# Editing an antibody Fv against a bacterial mannose-6-phosphate isomerase

The target is a bacterial mannose-6-phosphate isomerase of the cupin superfamily: MKTTKTLFLLFTVIAIGFSACAQEDKRPLMGNSYGIINIEEYVTLLPKSHNGIIKDIRLLDREHAGVRIFRLYDEVPMHYHAKSDAYLYILNGKAEFYVADKGPVVAGRGDLLFWGKGTAHGNGKILEGPLDVLVFDAIARDPSDVIWVDPATQKKFLGN

The starting Fv, with each chain numbered sequentially: VH: QVQLQQWGAGLLKPSETLSLTCAVYGGSLGKYLWSWIRQPPGKGLEWIGEIDEFGATIYNPSLKSRVTMSVDTSKNQFSLKVSSVTAADTAVYFCARVVMEGGYADVWGKGTTVTVSS VL: QSVLTQPPSASGTPGQRVSISCSGSSSNIENNQVWWYQQLPGTAPKLLIFDDDERPSGVPDRFSGSKSGTSASLAISGLRSEDEADYYCAAEQFITFIGVFGTGTKVTVL

The two are predicted to dock like this:
């Protein structure tokens, strides 16, 4: 008696919960110095196709650290950041990466890449898409803090 | 059907701080960016900046030293402050919802006229 | 502070096709997406085109967008009197996410 009716009610509650989640913000806990963010909900906002090489979504921008996600669509040329260290956790996909004078090194889901400020990095071929990355920056990354190793790349993307 | 309602003081003296608020109806702040755009009389649109639900901001570099945006998720609102105003800050100010992956504004407020006297 | 350059005005008679150019750079139009806004007199802007050539629900198919290199274009076919408005292209700067508007084009229906 209890098992069949209980299981049916559980399925109904789960179905209602899924409908509510699809239409509403599920951020139940957020304060000035604490909170919970569901990263996969923001991954769904990354477009399947894009006519640029990368699409970035910033999630947190705190004094000493930033959190963002991005999707890669093409090869990102070698560049570095003057002010921020970066820690990259691959959420989905697999690609070739270049860090300092090393590469290509294949990294995929579950790998953590990291580099300090001033360390050149980039990616090569995307071997399995979509390539989604969770990034922690220390300090929070100024979006303009991108220095391309090849001056021709700088001119191509920034117009001088 | 998301709608934006905006308000704030419309007449300021030089050196005062402009303060505007935008409330979001029919949706939440989450998973979008929120922007302020202004239009001086007879002139084009000027992007001021954008903010997410977590308070992360990007500002127009020409205004960055004087602009502060904030978000209040409990009230479903976001706000703009522009310090040290001059006559050059006289404009209609619009709030807008921005699609996070694209950067385009798909919903706009009706505008608030701000006049800075001489 | 980049600016997207548009002609200040364009005109046509009802039924004609009007095109509005938007000149940008590799730092915005070429390496990112373009969108267009319509601003009827005395009103807020309204999204007209996004992602270079996509129309939101409710925008007639006589409005079309295109992009080539560092330039974009909005075309209005079958011009109507209610199309008399200001039109702005827009983009964000690649990597920095700074928003950029075009200089605006006033369309007059003769």
């Amino acid at each position: 008696m209890k098992t069949t009716k209980t299981l049916f009610l559980l399925f109904t509650v789960i179905a209602i919960g899924f409908s509510a989640c699809a239409q509403e913000d599920k951020r139940p806990l957020m304060g000035n110095s604490y909170g919970i963010i569901n990263i996969e909900e923001y991954v769904t906002l990354l477009p399947k196709s894009h006519n640029g090489i990368i699409k970035d979504i910033r999630l947190l921008d705190r004094e000493h650290a930033g959190v963002r996600i991005f999707r890669l669509y093409d090869e990102v040329p070698m560049h570095y950041h003057a002010k921020s260290d970066a820690y990259l956790y691959i959420l989905n996909g697999k690609a070739e990466f270049y860090v300092a004078d090393k590469g290509p090194v294949v990294a995929g889901r579950g790998d953590l890449l990291f580099w300090g400020k001033g360390t050149a990095h980039g990616n090569g071929k995307i071997l399995e898409g979509p390539l989604d990355v969770l990034v922690f920056d220390a300090i929070a990354r100024d979006p303009s803090d991108v220095i391309w190793v090849d001056p021709a790349t700088q001119k191509k993307f920034l117009g001088n | 059907q998301v709608q934006l309602q905006q308000w704030g003081a419309g007449l300021l003296k030089p050196s005062e701080t402009l303060s505007l608020t935008c409330a979001v109806y029919g949706g939440s702040l989450g998973k979008y960016l929120w922007s302020w755009i202004r239009q001086p009389p007879g002139k084009g649109l000027e992007w001021i900046g954008e903010i997410d639900e977590f308070g992360a901001t990007i500002y127009n570099p020409s205004l960055k030293s004087r602009v502060t945006m904030s978000v209040d998720t409990s009230k479903n609102q976001f706000s703009l402050k522009v310090s040290s105003v001059t006559a050059a800050d006289t404009a209609v100010y619009f709030c807008a919802r921005v699609v996070m992956e694209g950067g385009y504004a798909d919903v706009w407020g009706k505008g608030t006229t701000v006049t800075v006297s001489s | 502070q980049s600016v997207l350059t548009q002609p200040p005005s364009a005109s046509g008679t009802p039924g004609q096709r009007v095109s509005i150019s938007c000149s940008g750079s590799s730092s915005n139009i070429e390496n990112n997406q373009v969108w267009w806004y319509q601003q009827l007199p005395g009103t807020a802007p309204k999204l007209l085109i996004f992602d270079d050539d996509e129309r939101p629900s409710g925008v007639p198919d006589r409005f079309s967008g295109s992009k080539s290199g560092t330039s974009a274009s909005l075309a209005i076919s079958g011009l109507r009197s209610e199309d008399e408005a200001d039109y702005y292209c827009a983009a964000e700067q690649f990597i920095t996410f700074i928003g950029v508007f075009g200089t605006g084009t006033k369309v007059t229906v003769l």

Every structure and effect on binding described here is predicted by computation, not measured.

## Round 1: VH position 54

The edit F to R at VH position 54 is predicted to be severely damaging. In CDR-H2, F54 nestles against target M30, I37, Y42 and L59, whereas the arginine variant cannot be placed reliably. This hydrophobic patch is probably a poor home for a charge.

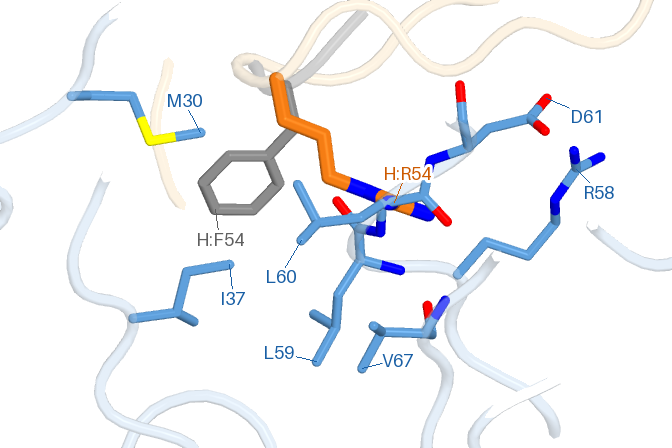
VH F54 (gray) to R (orange), overlaid on the earlier pose, with target residues including M30, I37 and L59 in blue. Dashes in these pictures mark polar contacts in a single prediction; the text follows the consensus of the predictions, so the two can differ.

## Round 2: VH position 30

With G to R at VH position 30, the modelled interface improves. The CDR-H1 glycine has no lasting contact, but arginine reaches target P28 and forms a salt bridge with target E41. Its length and complementary charge plausibly explain the gain, and R30 enters the working design.

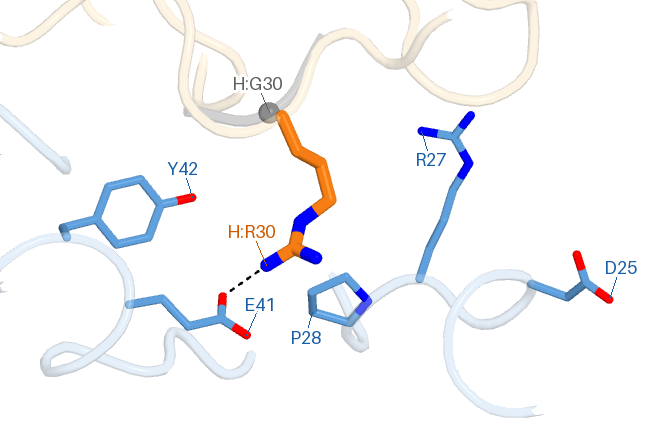
VH G to R at position 30, with target D25, R27, P28, E41 and Y42.

## Round 3: VL position 92

Changing E to S at VL position 92 ranks far worse. The CDR-L3 glutamate pairs with target K55, a salt bridge that neutral serine cannot make. That loss may matter, though the variant's pose is too uncertain to say.

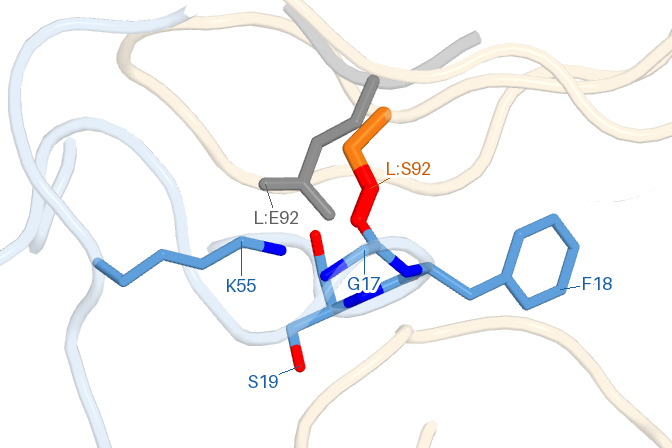
VL E to S at position 92, with target G17, F18, S19 and K55.

## Round 4: VH position 101

E to R at VH position 101 is predicted to diminish binding sharply. The CDR-H3 glutamate rests against target L45, and after the charge reversal no dependable pose emerges. The L45 contact alone does not explain this sensitivity.

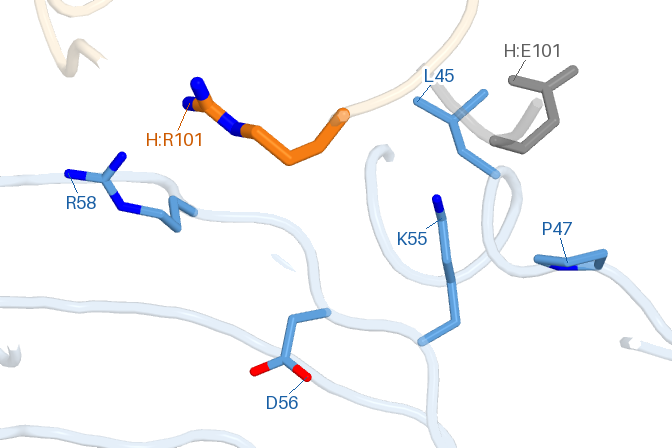
VH E to R at position 101, overlaid on the earlier pose, with target L45, P47, K55, D56 and R58.

## Round 5: VL position 92

The modelled interface deteriorates badly with E to D at VL position 92. Aspartate keeps the charge but is a methylene shorter, and the complex becomes uncertain. Taken with serine, this suggests that reach toward target K55 matters here and that charge alone is insufficient. The working design keeps glutamate.

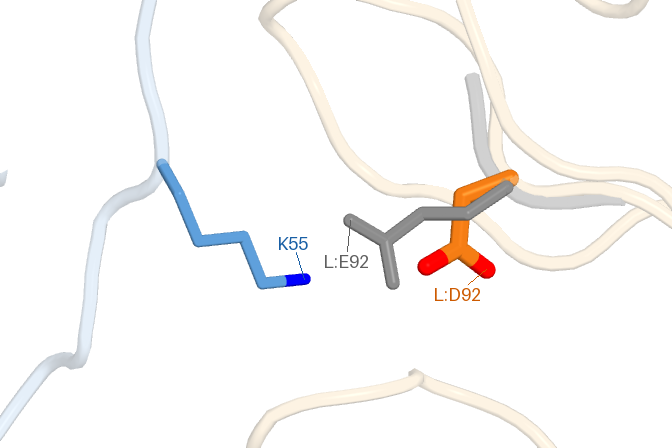
VL E to D at position 92, overlaid on the earlier pose beside target K55.

## Round 6: VH position 58

I to S at VH position 58 is predicted to be tolerated, ranking about the same. The CDR-H2 isoleucine leans on target R58; serine hydrogen-bonds to it instead, while VH A56 picks up target L60. The exchange appears roughly even, and isoleucine stays.

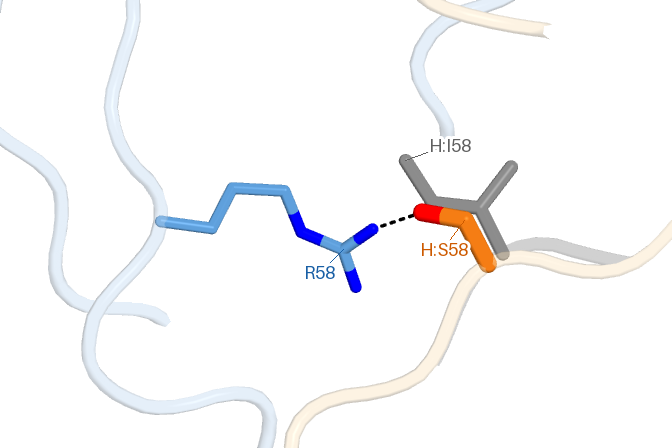
VH I to S at position 58, beside target R58.

## Round 7: VH position 102

G to H at VH position 102 is predicted to boost binding and joins the working design. Neither residue makes a persistent target contact from this CDR-H3 position. Elsewhere, the VH M100 backbone gains a hydrogen bond to target K55 and VL Q33 gains one to target H50, while VL E92 loses its salt bridge.

The benefit therefore looks indirect, perhaps because replacing glycine restricts the loop. The salt bridge seems dispensable in this setting, so it may not fully explain the earlier sensitivity of VL E92.

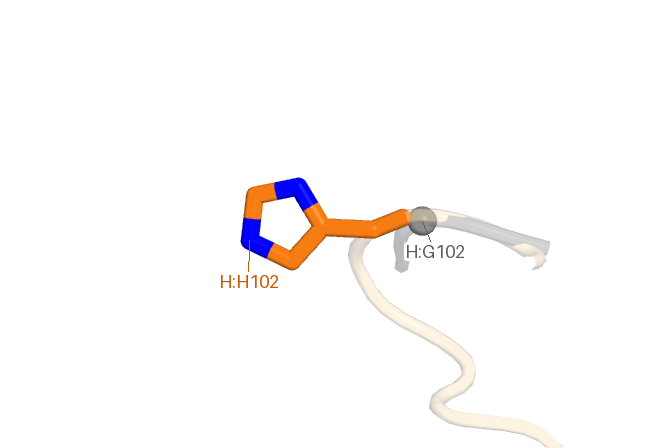
VH G to H at position 102, with no target residue near enough to draw.

## Round 8: VH position 100

The variant with M to L at VH position 100 ranks far worse. In CDR-H3, methionine spans target Y42, L45 and I57, and its backbone bonds to target K55. Leucine retains only I57, and the backbone bond between VL S27 and target F157 also goes. Both side chains are hydrophobic, so methionine's flexible, unbranched shape probably makes the difference.

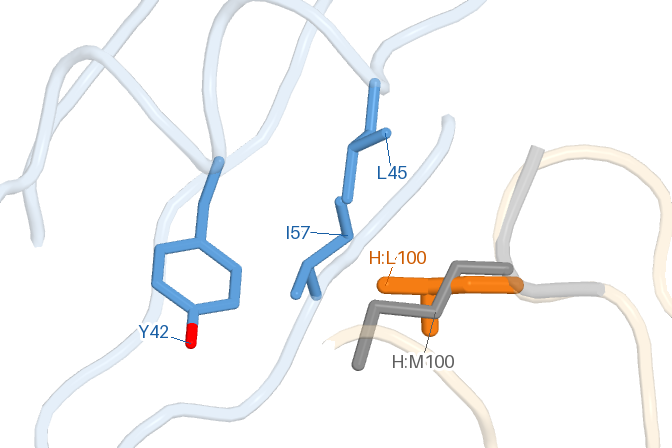
VH M to L at position 100, with target Y42, L45 and I57.

## Round 9: VL position 33

Q to L at VL position 33 is predicted to be highly damaging. The CDR-L1 glutamine hydrogen-bonds to target H50 and lies against target N51, whereas leucine only grazes N51. Hydrogen bonds from VH R30 to the target K26 backbone and from VH M100 to target K55 also disappear. This polar loop seems to prefer an amide partner.

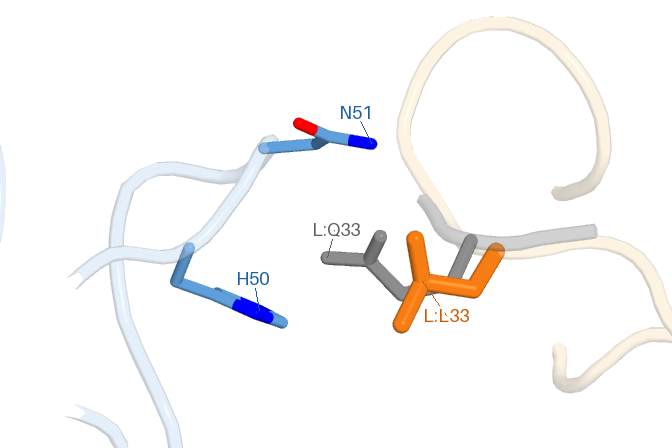
VL Q to L at position 33, with target H50 and N51.

## Round 10: VL position 31

After N to K at VL position 31, the modelled interface deteriorates markedly. Lysine keeps this CDR-L1 position's contact with target F157 and adds target I53, but brings its positive charge near target K156.

Nearby, VL S27 trades target L158 for further contact with F157. VH A56 gains target L60, and VH R30 loses its bond to target K26. Charge repulsion plausibly outweighs the added packing.

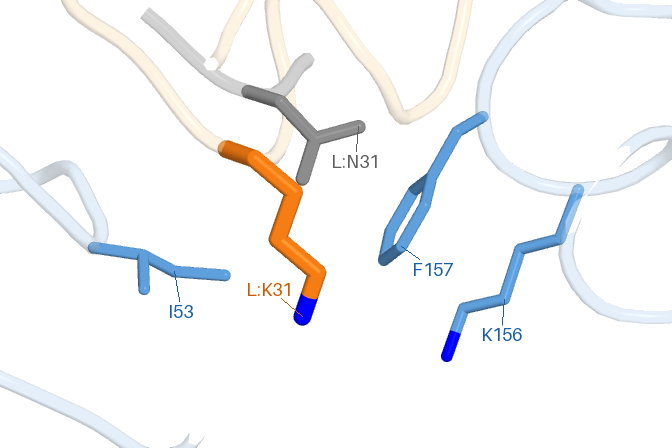
VL N to K at position 31, with target I53, K156 and F157.

## Round 11: VH position 101

E to R at VH position 101, now alongside VH H102, again ranks far worse. This time arginine can be placed: it keeps target L45, adds P47 and hydrogen-bonds to the T44 backbone.

However, VH M100 loses its bond to target K55, VL S27 loses its backbone bond to target F157 and its contact with L158, and VH R30 sits near the like-charged target R27. The local gains seem to come at the expense of the wider interface.

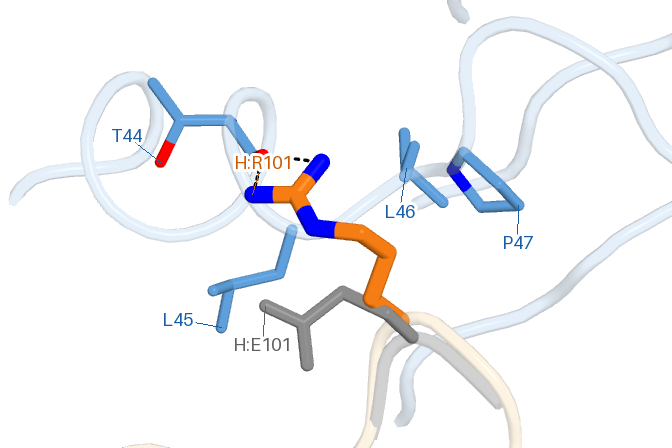
VH E to R at position 101, with target T44, L45, L46 and P47.

## Round 12: VH position 101

Changing E to M at VH position 101 is predicted to diminish binding greatly. Methionine might seem a natural neighbour for target L45, yet the variant has no trustworthy pose. Since arginine also fares poorly, the carboxylate may contribute something the contacts do not reveal. Glutamate stays.

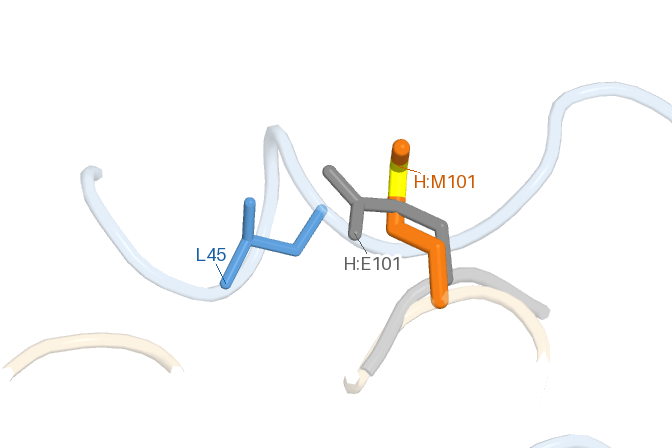
VH E to M at position 101, beside target L45.

## Round 13: VL position 52

D to L at VL position 52 ranks far worse. The CDR-L2 aspartate only brushes target N51, and leucine holds no stable contact. The pose shifts, and VH R30 loses its bond to the target K26 backbone. Aspartate may help orient the Fv, though so light a contact hardly explains the penalty.

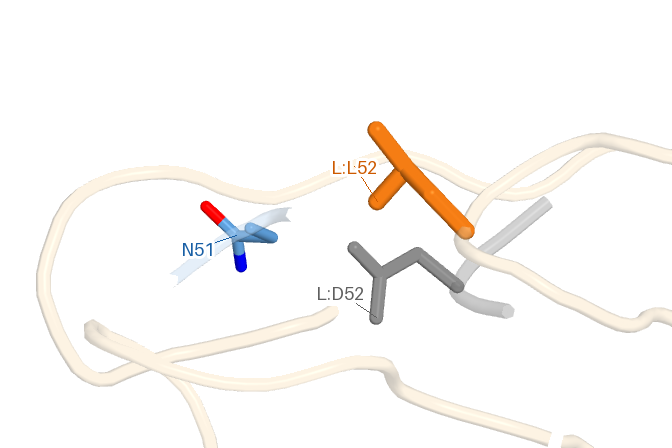
VL D to L at position 52, beside target N51.

## Round 14: VH position 34

W to F at VH position 34 leaves the ranking essentially unchanged. Neither aromatic residue steadily engages the target from this CDR-H1 position. VH R30 comes near target R27 without an evident net cost, and the working design keeps tryptophan.

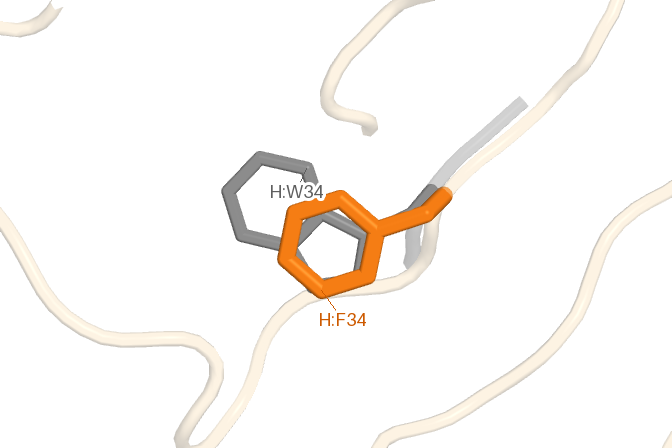
VH W to F at position 34, with no target residue within drawing range.

## Round 15: VH position 52

D to N at VH position 52 is predicted to be strongly advantageous and is carried forward. The CDR-H2 aspartate merely skims target R58 and L59, whereas asparagine hydrogen-bonds to their backbone. Its similarly sized amide can donate hydrogen bonds, which a carboxylate cannot, and costs less to bury. That probably outweighs the lost contact between VH M100 and target I57.

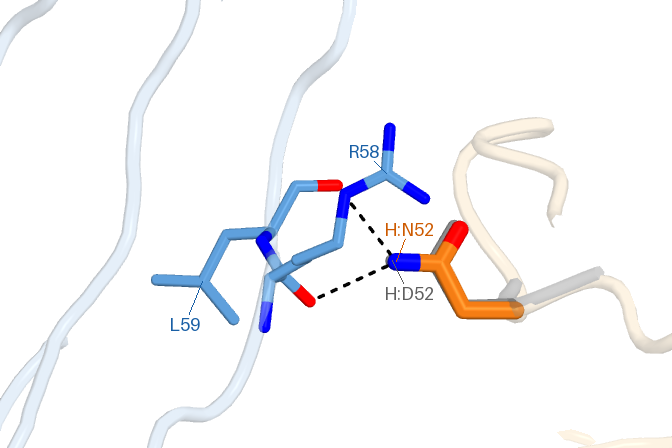
VH D to N at position 52, with target R58 and L59.

## The final design and what the target favors

The best design overall: VH: QVQLQQWGAGLLKPSETLSLTCAVYGGSLRKYLWSWIRQPPGKGLEWIGEINEFGATIYNPSLKSRVTMSVDTSKNQFSLKVSSVTAADTAVYFCARVVMEHGYADVWGKGTTVTVSS VL: QSVLTQPPSASGTPGQRVSISCSGSSSNIENNQVWWYQQLPGTAPKLLIFDDDERPSGVPDRFSGSKSGTSASLAISGLRSEDEADYYCAAEQFITFIGVFGTGTKVTVL

It carries VH R30, N52 and H102, and ranks far better than the start, with a confidently modelled interface.

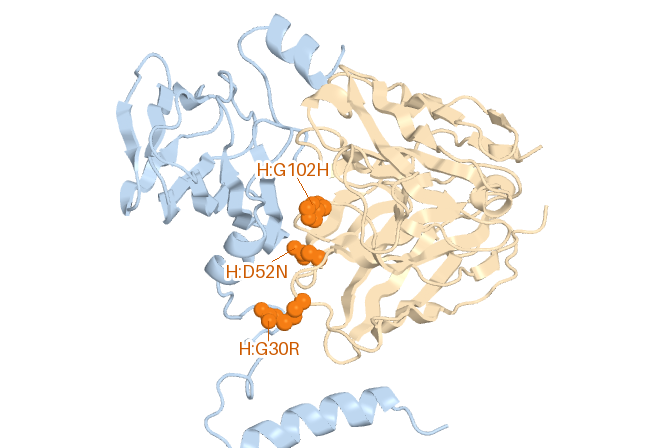
The final complex, with the target pale blue, the Fv pale orange and the side chains that differ from the start as orange spheres.

The predictions favor hydrophobic anchors supported by closely matched polar groups. In VH, that means aromatic F54 against target M30, I37, Y42, L59 and L60, and flexible M100 against target L45. Around them, they favor a long cation at VH 30 for target E41, a neutral amide at VH 52 for the target R58 and L59 backbone, and another amide at VL 33 for target H50 and N51.

CDR-L1 also holds target K156 to L158, while VL F94 to F97, untested here, cover a surface including target I53, D56, P143 and W148. Histidine is preferred to glycine at VH 102, apparently indirectly. The acids VH E101, VL D52 and VL E92 are worth keeping despite little or no direct contact in the final model. VH 58 tolerates serine, and VH 34 phenylalanine.

The predictions argue against positive charge at VH 54 or VL 31, arginine or methionine at VH 101, shorter side chains at VL 92, and leucine at VH 100, VL 33 or VL 52. They also discourage adding local contacts at the cost of interactions across the rest of the interface.